Biochemist: Our target is a putative histone-like DNA-binding protein from Flavobacteriaceae, and the binder is a 63-residue minibinder.

Target sequence: MSIHYRVHARPNPQNRTAPAKYYATSVVNGTTDLDALADTISQQCSVTPSDCYAVLIALETNMMQELREGKSVKLGRIGSFRVSVISEGKDTAAAVTPAAMKQRKIIFKPAQAMQQMLQKLSFKKIK

Starting binder: SDSDDAFFFLFDAFAALLFMKGPRRALEGAEKFLKVASKSENEGIRRQARDLLRKVEERLARS

Predicted structure:
């Protein structure tokens, strides 16, 4: 199975008479969810879907708890997750309070196994 | 194999649940996976599974 893509033309914005260039855009080839993953993993590992789902839900819930406490969560072959915040600038250190925190993000850093998977992708053009 | 790859990923999840002191129901689920993995044809999987299984069972016995 492969990553699907479509091709589209982009005109040259600097010279409208120049030939357009063509680019690929990836197309999502379906969606999976936790229920579907639990069914698949339980079959691969010969355990019940209910037991698998319990493990996966607990991982999901505990990951959020650890992140809320400012900890990084590392899932070895997937990557690591952490919370990042950006504050307003203040004139003094004392003025930097929790109210100055304006942007809050989850930062994901892919593991090497995930990056290696990306280097081995195959592609399929669709209409 | 596909089952071997799934177990290698799940060992990280089980270790995370132990570190995060995950709920009893999840550790019971992890125990069932680890009992299956302890009988794997792959020596690396058997070894990791048996080590994690001891830790999970110790936690379950005390909680």
């Amino acid at each position: 199975m492969s990553i699907h893509y479509r091709v589209h033309a982009r005109p040259n914005p600097q010279n409208r008479t120049a030939p357009a260039k063509y680019y690929a855009t990836s197309v999502v080839n379906g969606t999976t969810d936790l229920d579907a993953l639990a069914d698949t993993i339980s079959q691969q590992c010969s355990v019940t879907p209910s037991d698998c789902y319990a493990v996966l839900i607990a991982l999901e819930t505990n990951m959020m708890q650890e992140l809320r406490e400012g900890k990084s969560v590392k899932l070895g072959r997937i990557g690591s997750f952490r919370v990042s915040v950006i504050s307003e600038g203040k004139d003094t250190a004392a003025a930097v309070t929790p109210a100055a925190m304006k942007q809050r993000k989850i930062i994901f850093k892919p593991a090497q196994a995930m990056q290696q998977m990306l280097q081995k992708l195959s592609f399929k053009k669709i209409k | 194999s596909d089952s071997d790859d799934a177990f290698f990923f799940l060992f990280d999840a089980f270790a995370a649940l132990l570190f995060m002191k995950g709920p009893r129901r999840a550790l019971e689920g992890a125990e069932k996976f680890l009992k299956v993995a302890s009988k794997s044809e792959n020596e690396g999987i058997r070894r990791q599974a048996r080590d994690l299984l001891r830790k999970v069972e110790e936690r379950l016995a005390r909680s």

What is the site like?

Structural biologist: It combines a helical surface, including target Ile41, Cys45, Asp51 and Val55, with strands and loops around Gly76, Arg77 and Ile78. Every structure, and every gain, loss or lack of change in binding, is a computational estimate rather than a measurement.

Biochemist: What does Q48E do in the binder's third helix?

Structural biologist: It is predicted to weaken binding. Gln48 has no lasting target contact, and the candidate cannot be placed reliably, so contacts don't explain the loss.

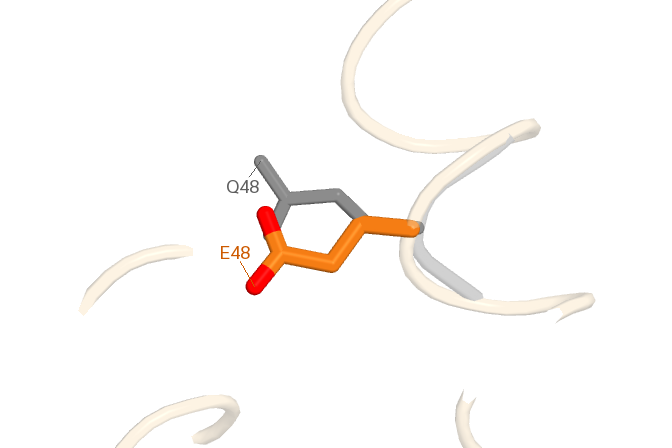
Q48E, with no target residue near enough to draw; close-ups show old side chains gray, new ones orange and target residues blue. These views use one predicted model apiece and draw its polar contacts as dashes; the description keeps to bonds found in a majority of the models.

Biochemist: And V36M, in the second helix?

Structural biologist: That replacement is predicted to weaken binding greatly. Val36 grazes target Cys45, Ser46 and Val47. Longer methionine may crowd that spot, though its placement is uncertain.

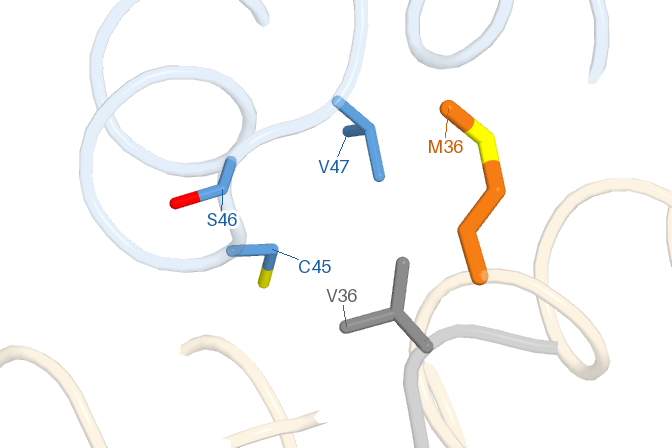
V36M beside target Cys45, Ser46 and Val47.

Biochemist: What about F14I, in the first helix?

Structural biologist: Binding is predicted to weaken, so the starting binder remains the current lead. Phe14 rests against target Val55. Isoleucine may cover it less well here, but there is no dependable pose to check.

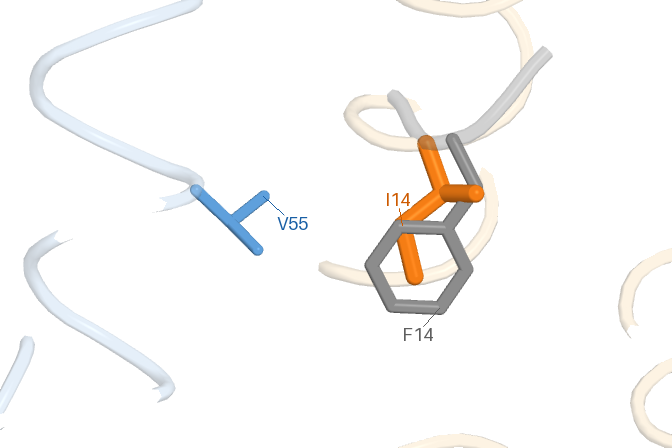
F14I beside target Val55.

Biochemist: Suppose F14I, V36I, Q48E and R62S come together?

Structural biologist: Together they are predicted to strengthen binding, and all four enter the current lead. Glu48 forms a salt bridge with target Arg77, Ile36 settles against target Val47, and Ile14 only brushes target Val55. Binder position 62, in the third helix, has no steady contact either way. Binder Ala6 and Phe9 gain target Ile41, which Phe33 loses. Since F14I and Q48E each fare worse alone, the benefit seems to depend on context.

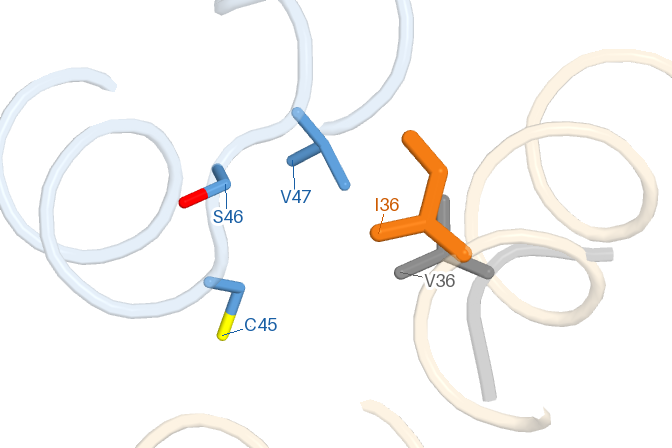
V36I beside target Cys45, Ser46 and Val47.

Biochemist: From there, how do F7Q and E48Y fare?

Structural biologist: They are predicted to weaken binding sharply, leaving no trustworthy pose. Glutamine replaces the ring lying against target Cys45, and tyrosine removes the charge paired with target Arg77. Either could be responsible.

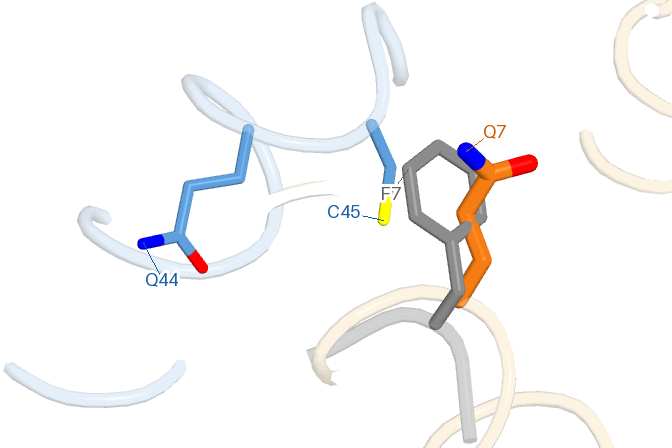
F7Q beside target Gln44 and Cys45.

Biochemist: What if I36V restores the valine?

Structural biologist: Predicted binding is essentially unchanged, and the current lead keeps Ile36. Both side chains meet target Val47, so the extra methyl group appears dispensable.

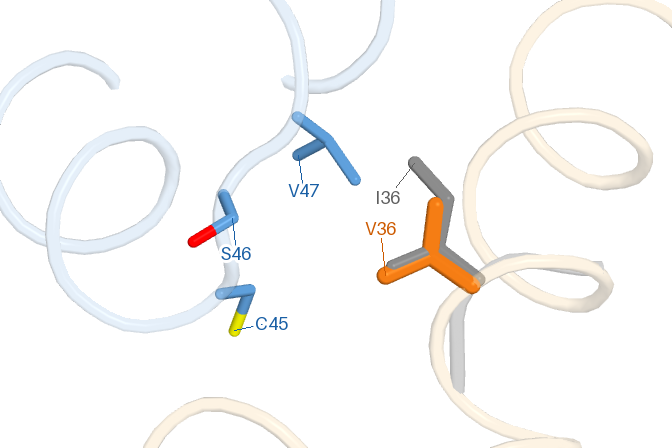
I36V beside target Cys45, Ser46 and Val47.

Biochemist: How about F8D, F11Q, A13Y and E48D?

Structural biologist: This set is predicted to weaken binding severely, and its position is unresolved. In the current lead, Phe8, Glu48 and, marginally, Phe11 meet target Arg77, while Ala13 skims target Val55 and Leu59. Losing aromatic cover for the arginine could hurt, as could squeezing tyrosine into an alanine's space.

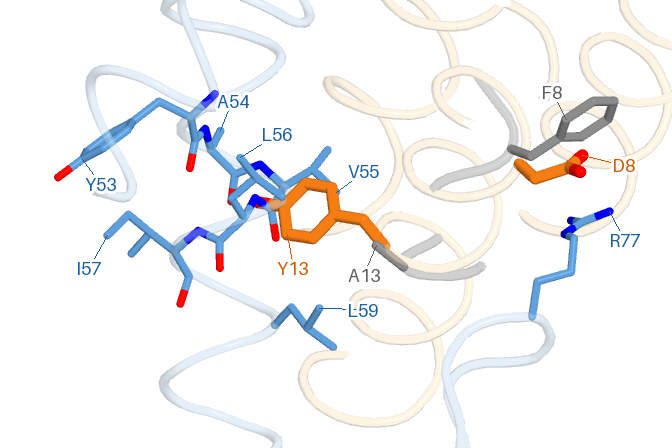
A13Y and F8D laid onto the earlier pose, with target residues including Val55, Leu59 and Arg77.

Biochemist: And L10V, F11L, A30Q and F33V?

Structural biologist: Binding is predicted to weaken greatly. Binder Leu10 ordinarily contacts target Ile41 and Cys52, binder Phe33 covers target Cys45 and Val47, and Phe11 and Ala30 make only glancing contact. Smaller side chains and a polar glutamine may spoil this hydrophobic fit, though no reliable pose shows how.

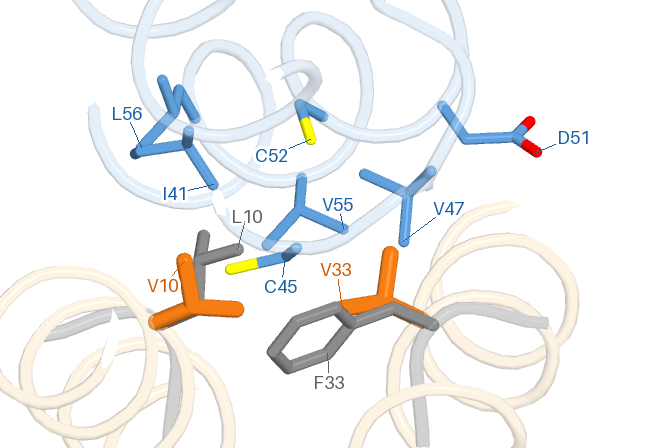
L10V and F33V with target residues including Ile41, Cys45, Val47 and Cys52.

Biochemist: What happens with I14V and M20R?

Structural biologist: The pair is predicted to weaken binding. Val14, like isoleucine, just reaches target Val55. In the binder's loop, Met20 lies against target Asn62 and Glu66, whereas Arg20 forms salt bridges with target Glu66 and Glu69. Meanwhile binder Ala6 and Asp12 lose packing contacts. The new charge pairs may not repay the cost of shedding water.

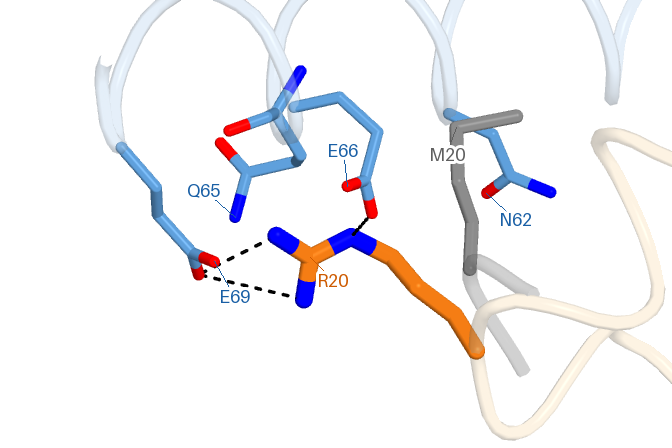
M20R, with the old binder laid onto the new pose, near target Asn62, Gln65, Glu66 and Glu69.

Biochemist: What of F9Y, F11W, D12L and G29P?

Structural biologist: They are predicted to weaken binding drastically, with no credible placement. Binder Phe9 sits among target Ile41, Leu56 and Ile78, where a hydroxyl may be unwelcome. Binder Asp12 holds target Arg77 through a salt bridge and a hydrogen bond to its backbone, which leucine's side chain cannot supply. Tryptophan adds bulk, and proline could distort the second helix.

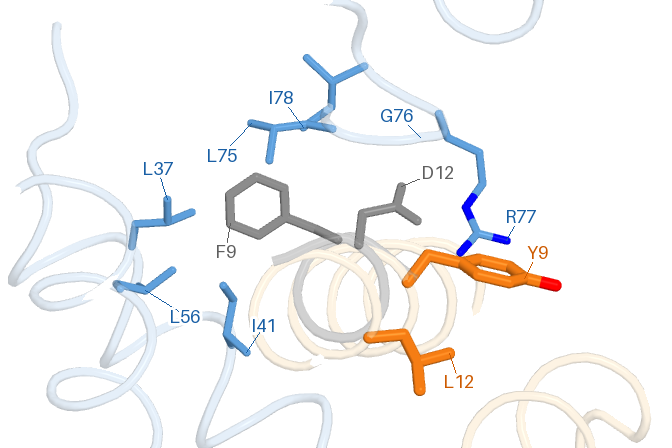
D12L and F9Y laid onto the earlier pose, with target residues including Ile41, Leu56, Arg77 and Ile78.

Biochemist: And F33I with I36V?

Structural biologist: This candidate is predicted to strengthen binding greatly and becomes the current lead. On the second helix, Ile33 trades phenylalanine's contact with target Cys45 for Asp51, and both it and Val36 still meet target Val47. Binder Asp2 also gains target Gln44. Because I36V alone is neutral, F33I probably drives the gain, perhaps because a compact, branched side chain fits better than a ring.

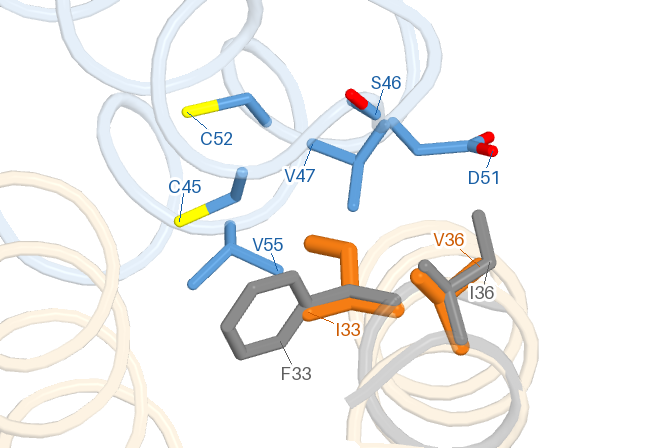
F33I and I36V with target residues including Cys45, Val47 and Asp51.

Biochemist: How do F8W, D12L, L17F and E48L compare?

Structural biologist: They are predicted to weaken binding severely, and the pose is uncertain. The leucines remove both acids paired with target Arg77. Larger rings might also crowd the places where binder Phe8 meets that arginine and binder Leu17 meets target Val55, Ala58 and Leu59.

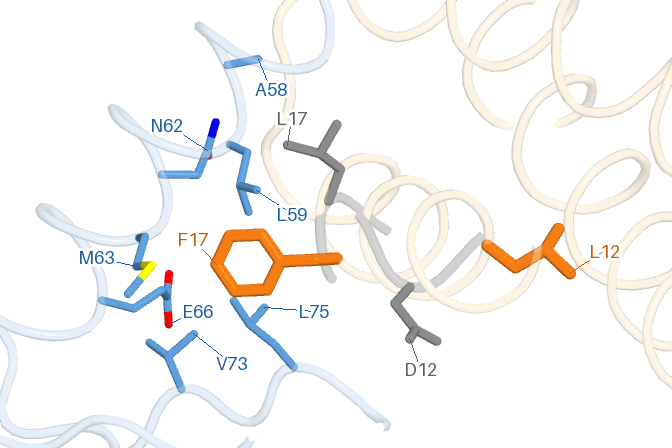
L17F and D12L with target residues including Ala58, Leu59 and Leu75.

Biochemist: What about F9Q, D12E, A13L and E48D?

Structural biologist: Here binding is predicted to weaken. Gln9 loses phenylalanine's hydrophobic contacts. Glu12 keeps the hydrogen bond to target Arg77's backbone, but neither it nor Asp48 makes a salt bridge, suggesting that length matters alongside charge. Leu13's closer contact with target Leu59 apparently cannot compensate.

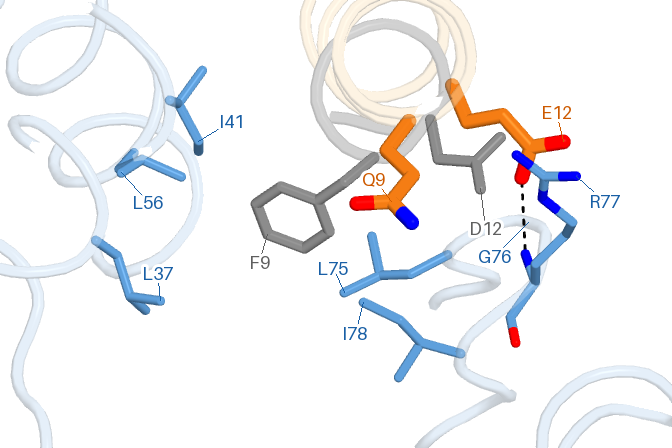
D12E and F9Q with target residues including Ile41, Leu56, Arg77 and Ile78.

Biochemist: And A6R with M20R?

Structural biologist: These replacements are predicted to weaken binding. Arg6 keeps alanine's partners and adds a hydrogen bond to target Gln44. Arg20 pairs with target Glu66 and Glu69 but approaches the target's like-charged Lys71, and both salt bridges to target Arg77 disappear. Those costs may outweigh the additions.

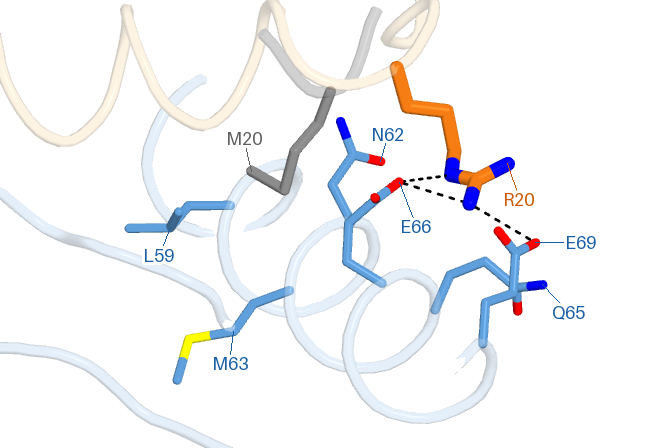
M20R with target residues including Asn62, Gln65, Glu66 and Glu69.

Biochemist: What does D12W do alone?

Structural biologist: It is predicted to weaken binding greatly. Tryptophan reaches target Leu59, Leu75 and Ile78, but gives up aspartate's hydrogen bond and salt bridge to target Arg77. Binder Glu48 loses its bridge too. Hydrophobic contact seems a poor substitute for that polar anchor.

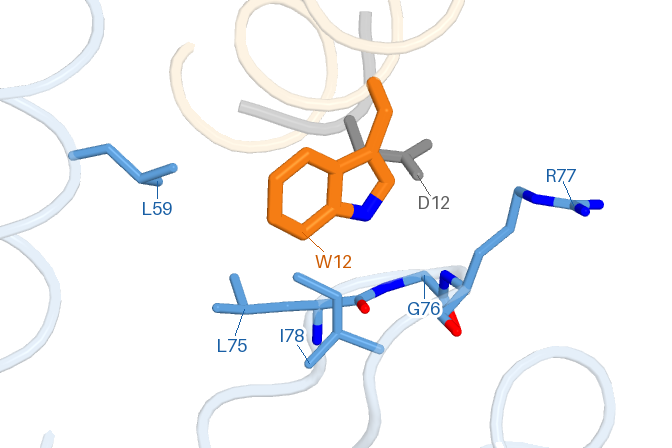
D12W beside target Leu59, Leu75, Gly76, Arg77 and Ile78.

Biochemist: And G22P, in the binder's loop?

Structural biologist: Proline is predicted to strengthen binding and joins the current lead. Like glycine, it only brushes target Asn62, but binder Lys21 gains a backbone hydrogen bond to that residue, and Met20 reaches target Leu59. Proline may stiffen the loop in a useful shape.

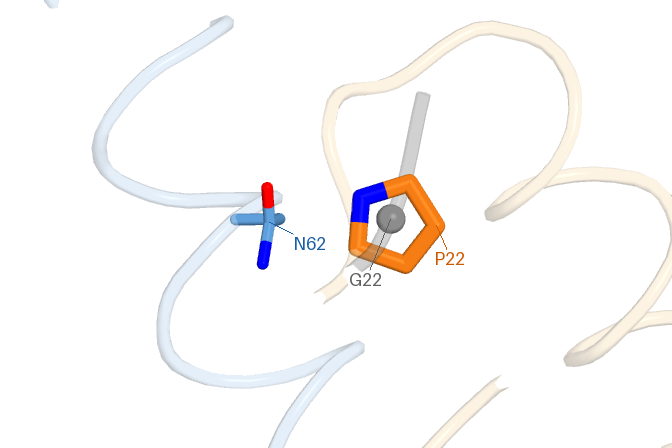
G22P beside target Asn62.

Biochemist: Which candidate is best overall?

Structural biologist: This last one, carrying F14I, G22P, F33I, Q48E and R62S. Together they are predicted to strengthen binding greatly over the start, with a confidently modelled interface.

Final binder: SDSDDAFFFLFDAIAALLFMKPPRRALEGAEKILKVASKSENEGIRREARDLLRKVEERLASS

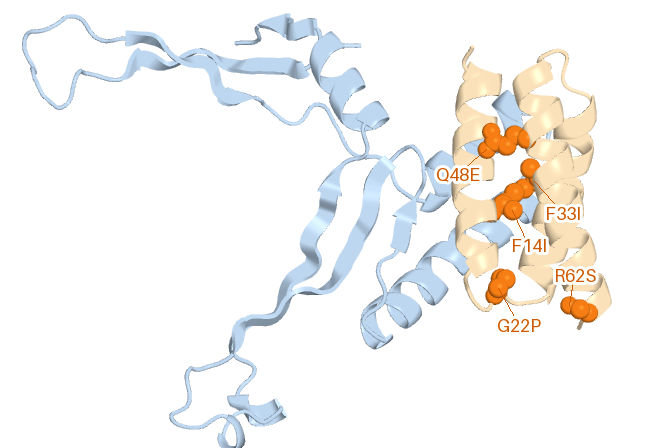
The final complex, with the target pale blue, the binder pale orange and side chains that differ from the start as orange spheres.

Biochemist: So what does this target want from a binder?

Structural biologist: The predictions favor a hydrophobic first helix, with Phe7 against target Cys45, Phe9 and Leu10 against target Ile41, and Leu17 against target Val55, Ala58 and Leu59. Around target Arg77, they favor the binder's short, acidic Asp12, accompanied by Phe8 and, in this background, Glu48. Near target Val47, the binder does best with Ile33 and either valine or isoleucine at 36, while its loop does best with Pro22 near Met20.

They disfavor tryptophan at binder position 12 and methionine at 36. Polar replacements for the first helix's phenylalanines and arginine at 20 also look unhelpful, though that evidence comes only from combined replacements.